User: The target is transcription elongation factor GreA from candidate-phyla bacteria.

Target sequence: MQKFYLTKAGLEKFERELEGLKKRRPEIAEAIASAREQGDLSENSEYQTAKEEQEILESRIDELESILKNVSIIDGSSRHSKTAVALGSTIHLKEAAGGGELVFKLVGTMEADPFENIISDESPIGQALLGKKVGDKVALPRPSGPLDCEITAIK

Starting minibinder: MTREERFEEIMERFLEALREALEKGDDEAAEMIKWFYTDFIQAYPDLHSEKWVRRMEEIIREQ

Co-folded model of the target and the binder:
């Protein structure tokens, strides 16, 4: 069984989203019923649109319920969040040689934007940083060979 | 925007950025672009294809 790790803030966000989606159920059911009552070809198109919206809604509800049923709360205290890299962290690093500095933000893949130094937790850089703490030495993967760094701050 | 559209948008930005860096002779920028490109594609193994590798290589050869 898959476990999901969330901060308290992340849990609350998902709970609010789930509640909002459940409130939409009756509205979509009404739209489907109304589309059925209106007749043939034109109503068939509106009916298909409403059914597609229902499928999307129910799929998201199922996903959120699965996440919430299998969640393990990461202690989201500032102490815990500040001690280890997690999804949402901003990580400051210093290169071991030369003193260069790097800053990355770790996010989910759909939010990644490499041109803003926002990296996916699924990428090699993200995986190398996940779970690390201030003071840890890490080797960031790159084509020219690993870049040895030290984590100087996690925000 | 769909996941595929997002991926393609970022890939096109990588191609443009690499071309621009190489035209300026900015080797440090070009290396950073190549690094972040190789990192980014590892998060999209289902969408990455040889066409993007070939397009990147073509830009490099043009310099």
């Amino acid at each position: 069984m898959q476990k999901f790790y969330l901060t308290k803030a992340g849990l609350e966000k998902f709970e609010r989203e789930l509640e909002g989606l459940k409130k939409r159920r009756p509205e979509i059911a009404e739209a489907i019923a109304s589309a059925r009552e209106q007749g043939d070809l034109s109503e068939n198109s509106e009916y298909q649109t409403a059914k597609e919206e229902q499928e999307i809604l129910e799929s998201r509800i199922d996903e959120l319920e699965s996440i919430l049923k299998n969640v393990s709360i990461i202690d989201g205290s500032s102490r815990h969040s500040k001690t280890a890299v997690a999804l949402g962290s901003t990580i400051h690093l210093k290169e071991a040689a030369g003193g260069g500095e790097l800053v990355f933000k770790l996010v989910g893949t759909m939010e990644a934007d490499p041109f803003e130094n926002i990296i996916s937790d699924e990428s090699p850089i993200g995986q190398a940083l996940l779970g690390k703490k201030v003071g840890d030495k890490v080797a960031l993967p790159r084509p020219s060979g690993p870049l040895d760094c030290e984590i100087t701050a996690i925000k | 925007m769909t996941r595929e559209e997002r991926f393609e948008e970022i890939m096109e930005r990588f191609l443009e950025a690499l071309r621009e860096a190489l035209e300026k002779g900015d080797d440090e920028a070009a290396e950073m672009i190549k690094w972040f490109y190789t990192d980014f594609i590892q998060a999209y193994p289902d969408l990455h294809s040889e066409k993007w590798v070939r397009r990147m290589e073509e830009i490099i050869r043009e310099q």

Advisor: All structures and binding effects here are computed and would need experimental confirmation.

User: In the first trial, does binding get worse or better with Arg6Glu/Phe40Met?

Advisor: Much worse, most likely. In the starting binder, Arg6 hydrogen-bonds to the target's Ala112 backbone and Phe40 rests on its Pro114. The variant has no reliable pose. Glutamate cannot donate that hydrogen bond and methionine lacks the ring, so either could be responsible.

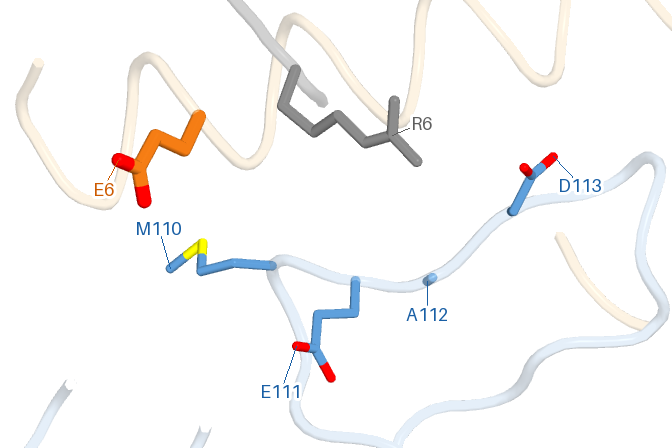
Arg6Glu near target Ala112 and Asp113, with the old side chain gray, the new one orange and target residues blue. The close-ups each come from a single predicted structure, whose polar contacts are dashed; some don't hold up in repeat predictions, and the text doesn't count them.

User: Gain, loss or no change from Ile10Glu/Arg13His/Asp39Asn?

Advisor: A large predicted loss, with no dependable pose. Ile10 normally touches target Pro114, Arg13 pairs with target Asp113 and leans on Phe115, and Asp39 hydrogen-bonds to target Ser123 and the Ile125 backbone. Putting charge on a nonpolar contact or neutralizing Asp39 could each be costly.

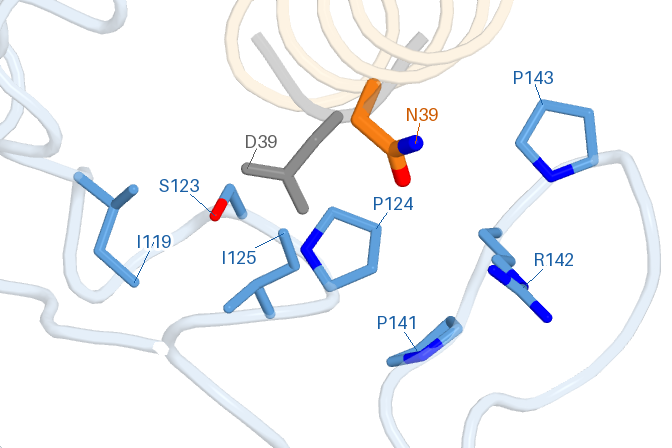
Asp39Asn, overlaid on the earlier pose, near target Ser123 and Ile125.

User: I'm considering ordering Arg13Val/Ala43Thr. Does it bind better or worse than the running best?

Advisor: Worse; predicted binding drops. Val13 still touches target Phe115 but loses the salt bridge. Thr43 keeps alanine's contacts with target Glu122 and Ser123 and adds Thr109, whose backbone loses its hydrogen bond with binder Tyr44. Binder Arg6 gains one to the target's Met110 backbone, evidently without compensating.

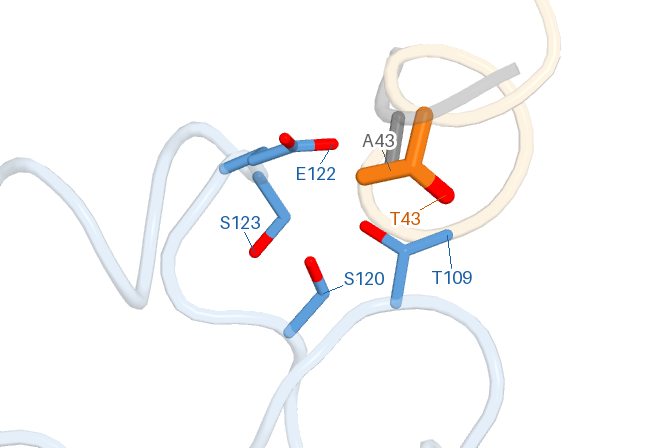
Ala43Thr beside target Thr109, Glu122 and Ser123.

User: Suppose someone swaps in Arg3Gly/Arg13Lys. Is that an upgrade?

Advisor: No, the prediction is more of a wash. Gly3 gives up most of arginine's contact with target Met110, and Lys13 stays on target Phe115 without the Asp113 salt bridge. Neither lost interaction seems essential.

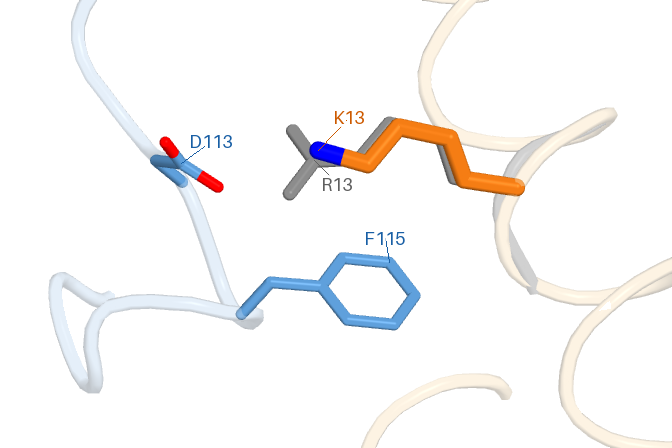
Arg13Lys beside target Asp113 and Phe115.

User: Is Arg6Ile/Phe14Asp/Tyr44Arg a stronger binder than the running best?

Advisor: No, it is predicted to be weaker, and its placement is uncertain. The substitutions remove Arg6's hydrogen-bonding group, Tyr44's ring beside target Thr109, and Phe14's ring against target Pro114 and Phe115. Aspartate plausibly suits that nonpolar patch poorly, though its effect isn't isolated.

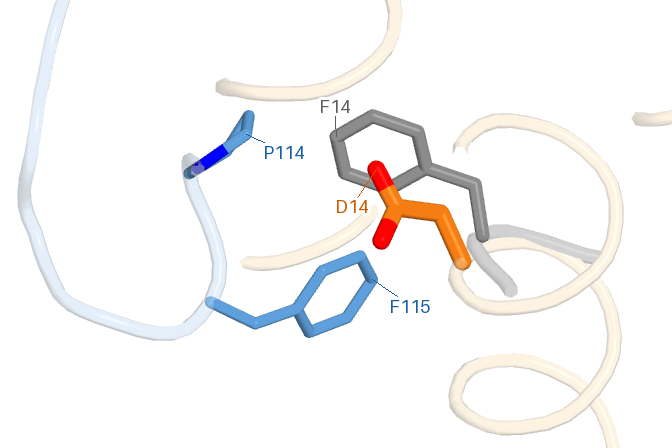
Phe14Asp, superimposed on the earlier pose, by target Pro114 and Phe115.

User: Rate Ala17Gly/Asp39Leu as positive, negative or null for affinity.

Advisor: Strongly negative, most likely, with no trustworthy pose. Ala17 only grazes target Phe115, but glycine may loosen the binder's first helix. Leucine cannot make Asp39's hydrogen bonds to target Ser123 and Ile125.

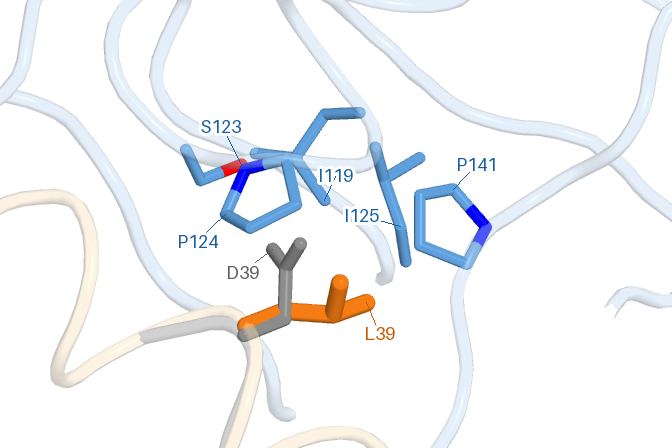
Asp39Leu, placed in the earlier pose, near target Ser123 and Ile125.

User: Does binding get worse or better with Tyr44Asn/Glu62Ala?

Advisor: Better, most likely, and this becomes the running best. Asn44, in a binder loop, loses tyrosine's hydrogen bond and hardly reaches target Thr109. Position 62, in the third helix, has no lasting target contact either way. The contacts don't explain the gain.

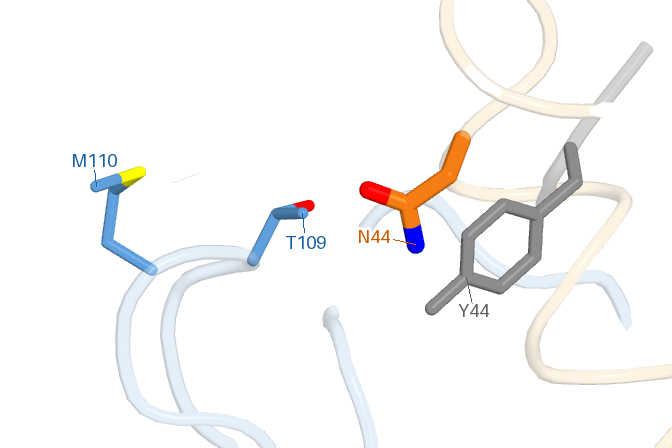
Tyr44Asn near target Thr109 and Met110.

User: Gain, loss or no change from Arg3Trp/Arg13Leu/Phe36Val?

Advisor: A large computed loss. Trp3 adds target Thr109 to the Met110 contact, and Leu13 keeps target Phe115 but not the salt bridge. Val36 touches target Pro114 instead of Phe104 and Ile125. Elsewhere, binder Trp35 picks up target Leu102 and binder Ala43 loses target Glu122. Leaving the hydrophobic patch under Phe36 uncovered is a plausible cause.

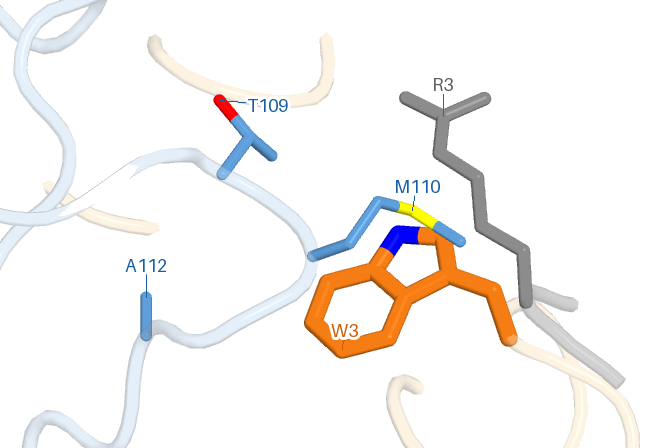
Arg3Trp beside target Thr109 and Met110.

User: If I order Arg6Val/Arg13Trp, should I expect better or worse binding than the running best?

Advisor: Much worse; the prediction finds no convincing pose. Valine cannot replace Arg6's hydrogen bond to target Ala112, and tryptophan puts uncharged bulk where Arg13 meets target Asp113. Both remove positive charge facing an acidic loop, which may matter.

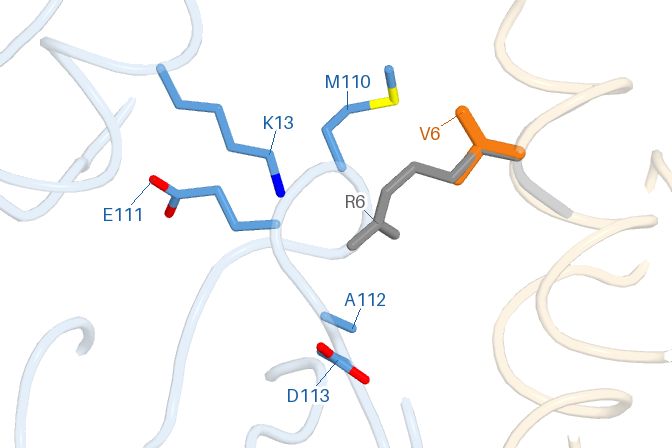
Arg6Val, overlaid on the earlier pose, near target Ala112 and Asp113.

User: Would swapping in Arg6Gln/Trp35Tyr/Asn44Thr be an upgrade?

Advisor: No, a steep predicted downgrade, with the pose unresolved. Trp35, in the second helix, nestles among target Ile125, Leu147 and the Leu140–Pro143 stretch, hydrogen-bonding to the Pro141 backbone. Tyrosine probably cannot reproduce that fit. However, Arg6 also goes, as does Asn44 with its faint target contact, so the blame is unsettled.

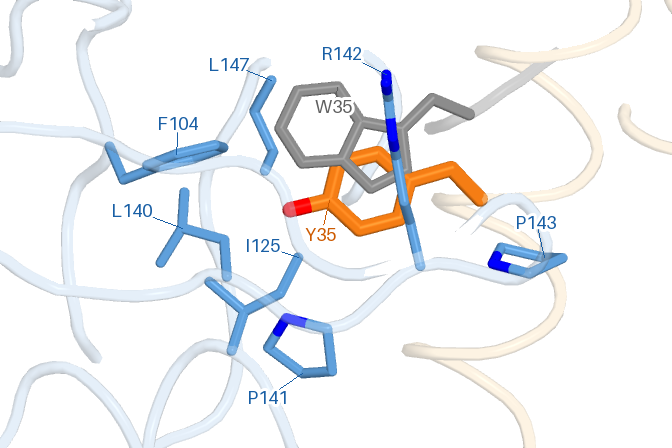
Trp35Tyr among target Ile125, Leu140, Pro141 and Leu147.

User: Is Met1Glu/Ala43Gly stronger than the running best?

Advisor: No, far weaker in the prediction. The binder's first residue merely shifts from brushing target Glu17 and Arg60 to brushing Glu63. Gly43 only skims target Glu122 and Ser123, where alanine sits snugly. Losing that methyl group may cost both packing and helix stability.

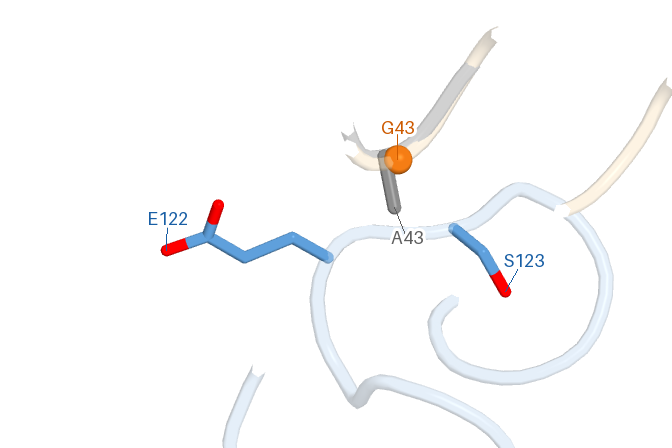
Ala43Gly by target Glu122 and Ser123, with the old binder overlaid on the new pose.

User: Rate Thr38Asp/Phe40Tyr for affinity: positive, negative or null?

Advisor: Positive, most likely, so both substitutions join the running best. Asp38 lies against target Pro143 and Tyr40 against target Pro114, like their predecessors. Tyrosine preserves an aromatic face, which suits proline, but these unchanged contacts don't reveal the source of the gain.

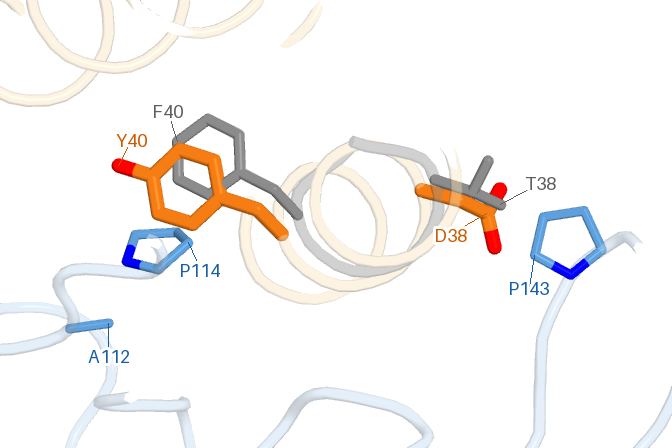
Phe40Tyr and Thr38Asp with target Pro114 and Pro143.

User: Is binding worse or better with Arg13Lys/Ala17Leu/Asp39Gly?

Advisor: Far worse, most likely, and no pose is credible. Positions 13 and 17 both border target Phe115, and lysine at 13 is tolerated earlier. Glycine strips away the Asp39 side chain that grips target Ser123 and Ile125, making it a leading suspect.

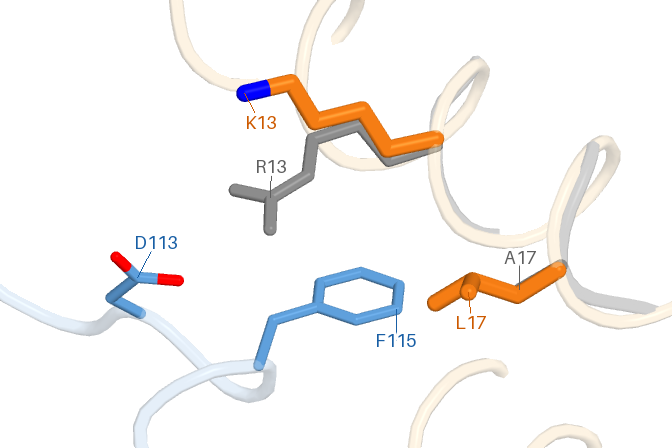
Arg13Lys and Ala17Leu, set on the earlier pose, near target Asp113 and Phe115.

User: Gain, loss or no change from Asp46Met/Met56Ala?

Advisor: A heavy predicted loss. Neither the loop position 46 nor the third-helix position 56 steadily touches the target, before or after. Contacts offer no explanation, though the binder's own fold might suffer.

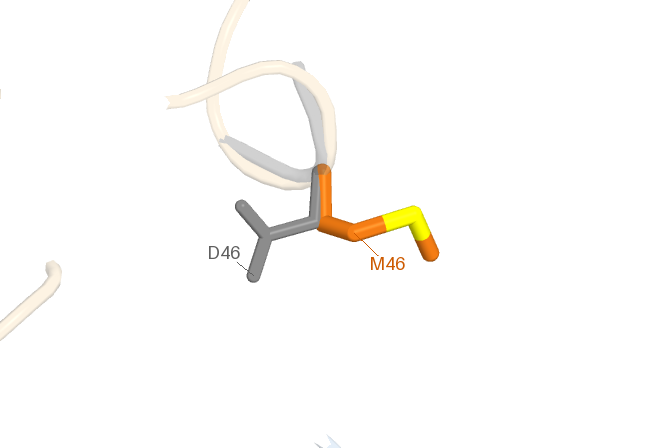
Asp46Met, with the old binder overlaid on the new pose and no target residue close enough to show.

User: I'm weighing an order of Glu4Arg/Lys34Leu/Gln42Lys. Better or worse than the running best?

Advisor: Better; predicted binding improves, and all three carry forward. Position 4 stays off the interface, 34 still just grazes target Pro143, and Lys42 rests on target Pro124 as glutamine does. Added positive charge may suit this acidic target, but no new contact accounts for the improvement.

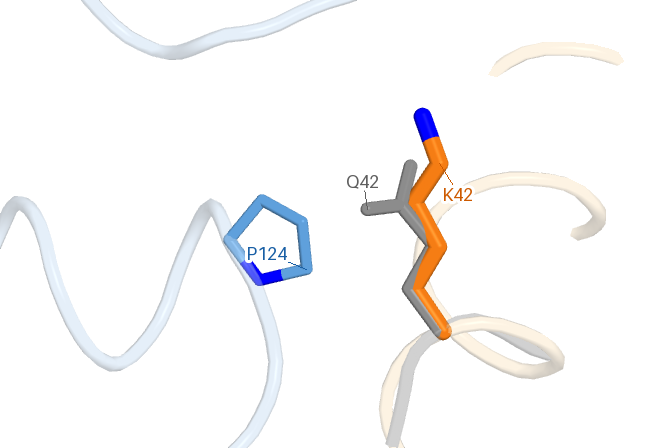
Gln42Lys against target Pro124.

User: Suppose Glu9Arg/Ala17Leu goes in. An upgrade?

Advisor: No, the computed result is about even, so the running best stands. Position 9 stays clear of the target, Leu17 touches target Phe115 as alanine does, and binder Ile10 now reaches that ring too. Leucine seems to fit, which further implicates Asp39Gly in the earlier loss.

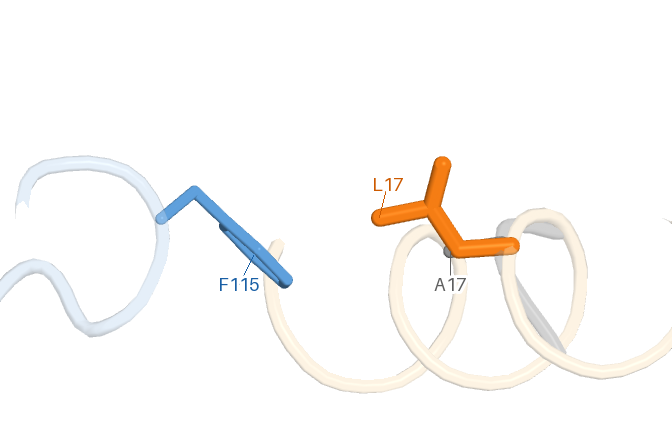
Ala17Leu beside target Phe115.

User: Which design is best overall, and what does this target want?

Advisor: The best carries Glu4Arg/Lys34Leu/Thr38Asp/Phe40Tyr/Gln42Lys/Tyr44Asn/Glu62Ala and is predicted to bind far better than the start, with a confidently modelled interface.

Final sequence: MTRRERFEEIMERFLEALREALEKGDDEAAEMILWFYDDYIKANPDLHSEKWVRRMEEIIRAQ

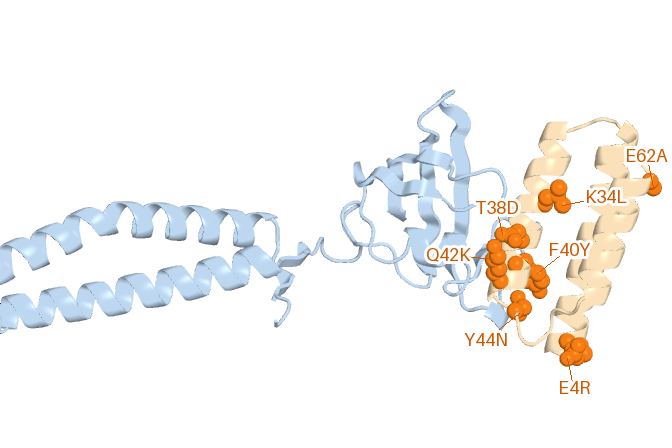
The final complex, with the target pale blue, the binder pale orange and side chains differing from the start as orange spheres.

The predictions favor keeping the central contacts while varying the edges, although no substitution is tested alone. On the binder's second helix, they favor large aromatics at Trp35 and Phe36 for the hydrophobic surface around target Ile125, and Asp39 to hydrogen-bond with target Ser123 and Ile125. An aromatic at 40 suits target Pro114, and a small alanine at 43 suits target Glu122 and Ser123. At the rim, binder Glu31 hydrogen-bonds to target Ser144, while Asp38 and Lys42 rest on target prolines.

On the first helix, they favor Arg6 for the target's Ala112 backbone, and nonpolar Ile10, Phe14 and Ala17 over target Pro114 and Phe115. Arginine or lysine serves at 13, where the final design touches Phe115 without the salt bridge.

Avoid replacing Arg6 or Asp39, since every variant that does so fares worse in the predictions. Be wary too of shrinking Trp35 or Phe36, putting acids against the Pro114 patch, introducing glycine at 17 or 43, or assuming that residues away from the interface are free to change.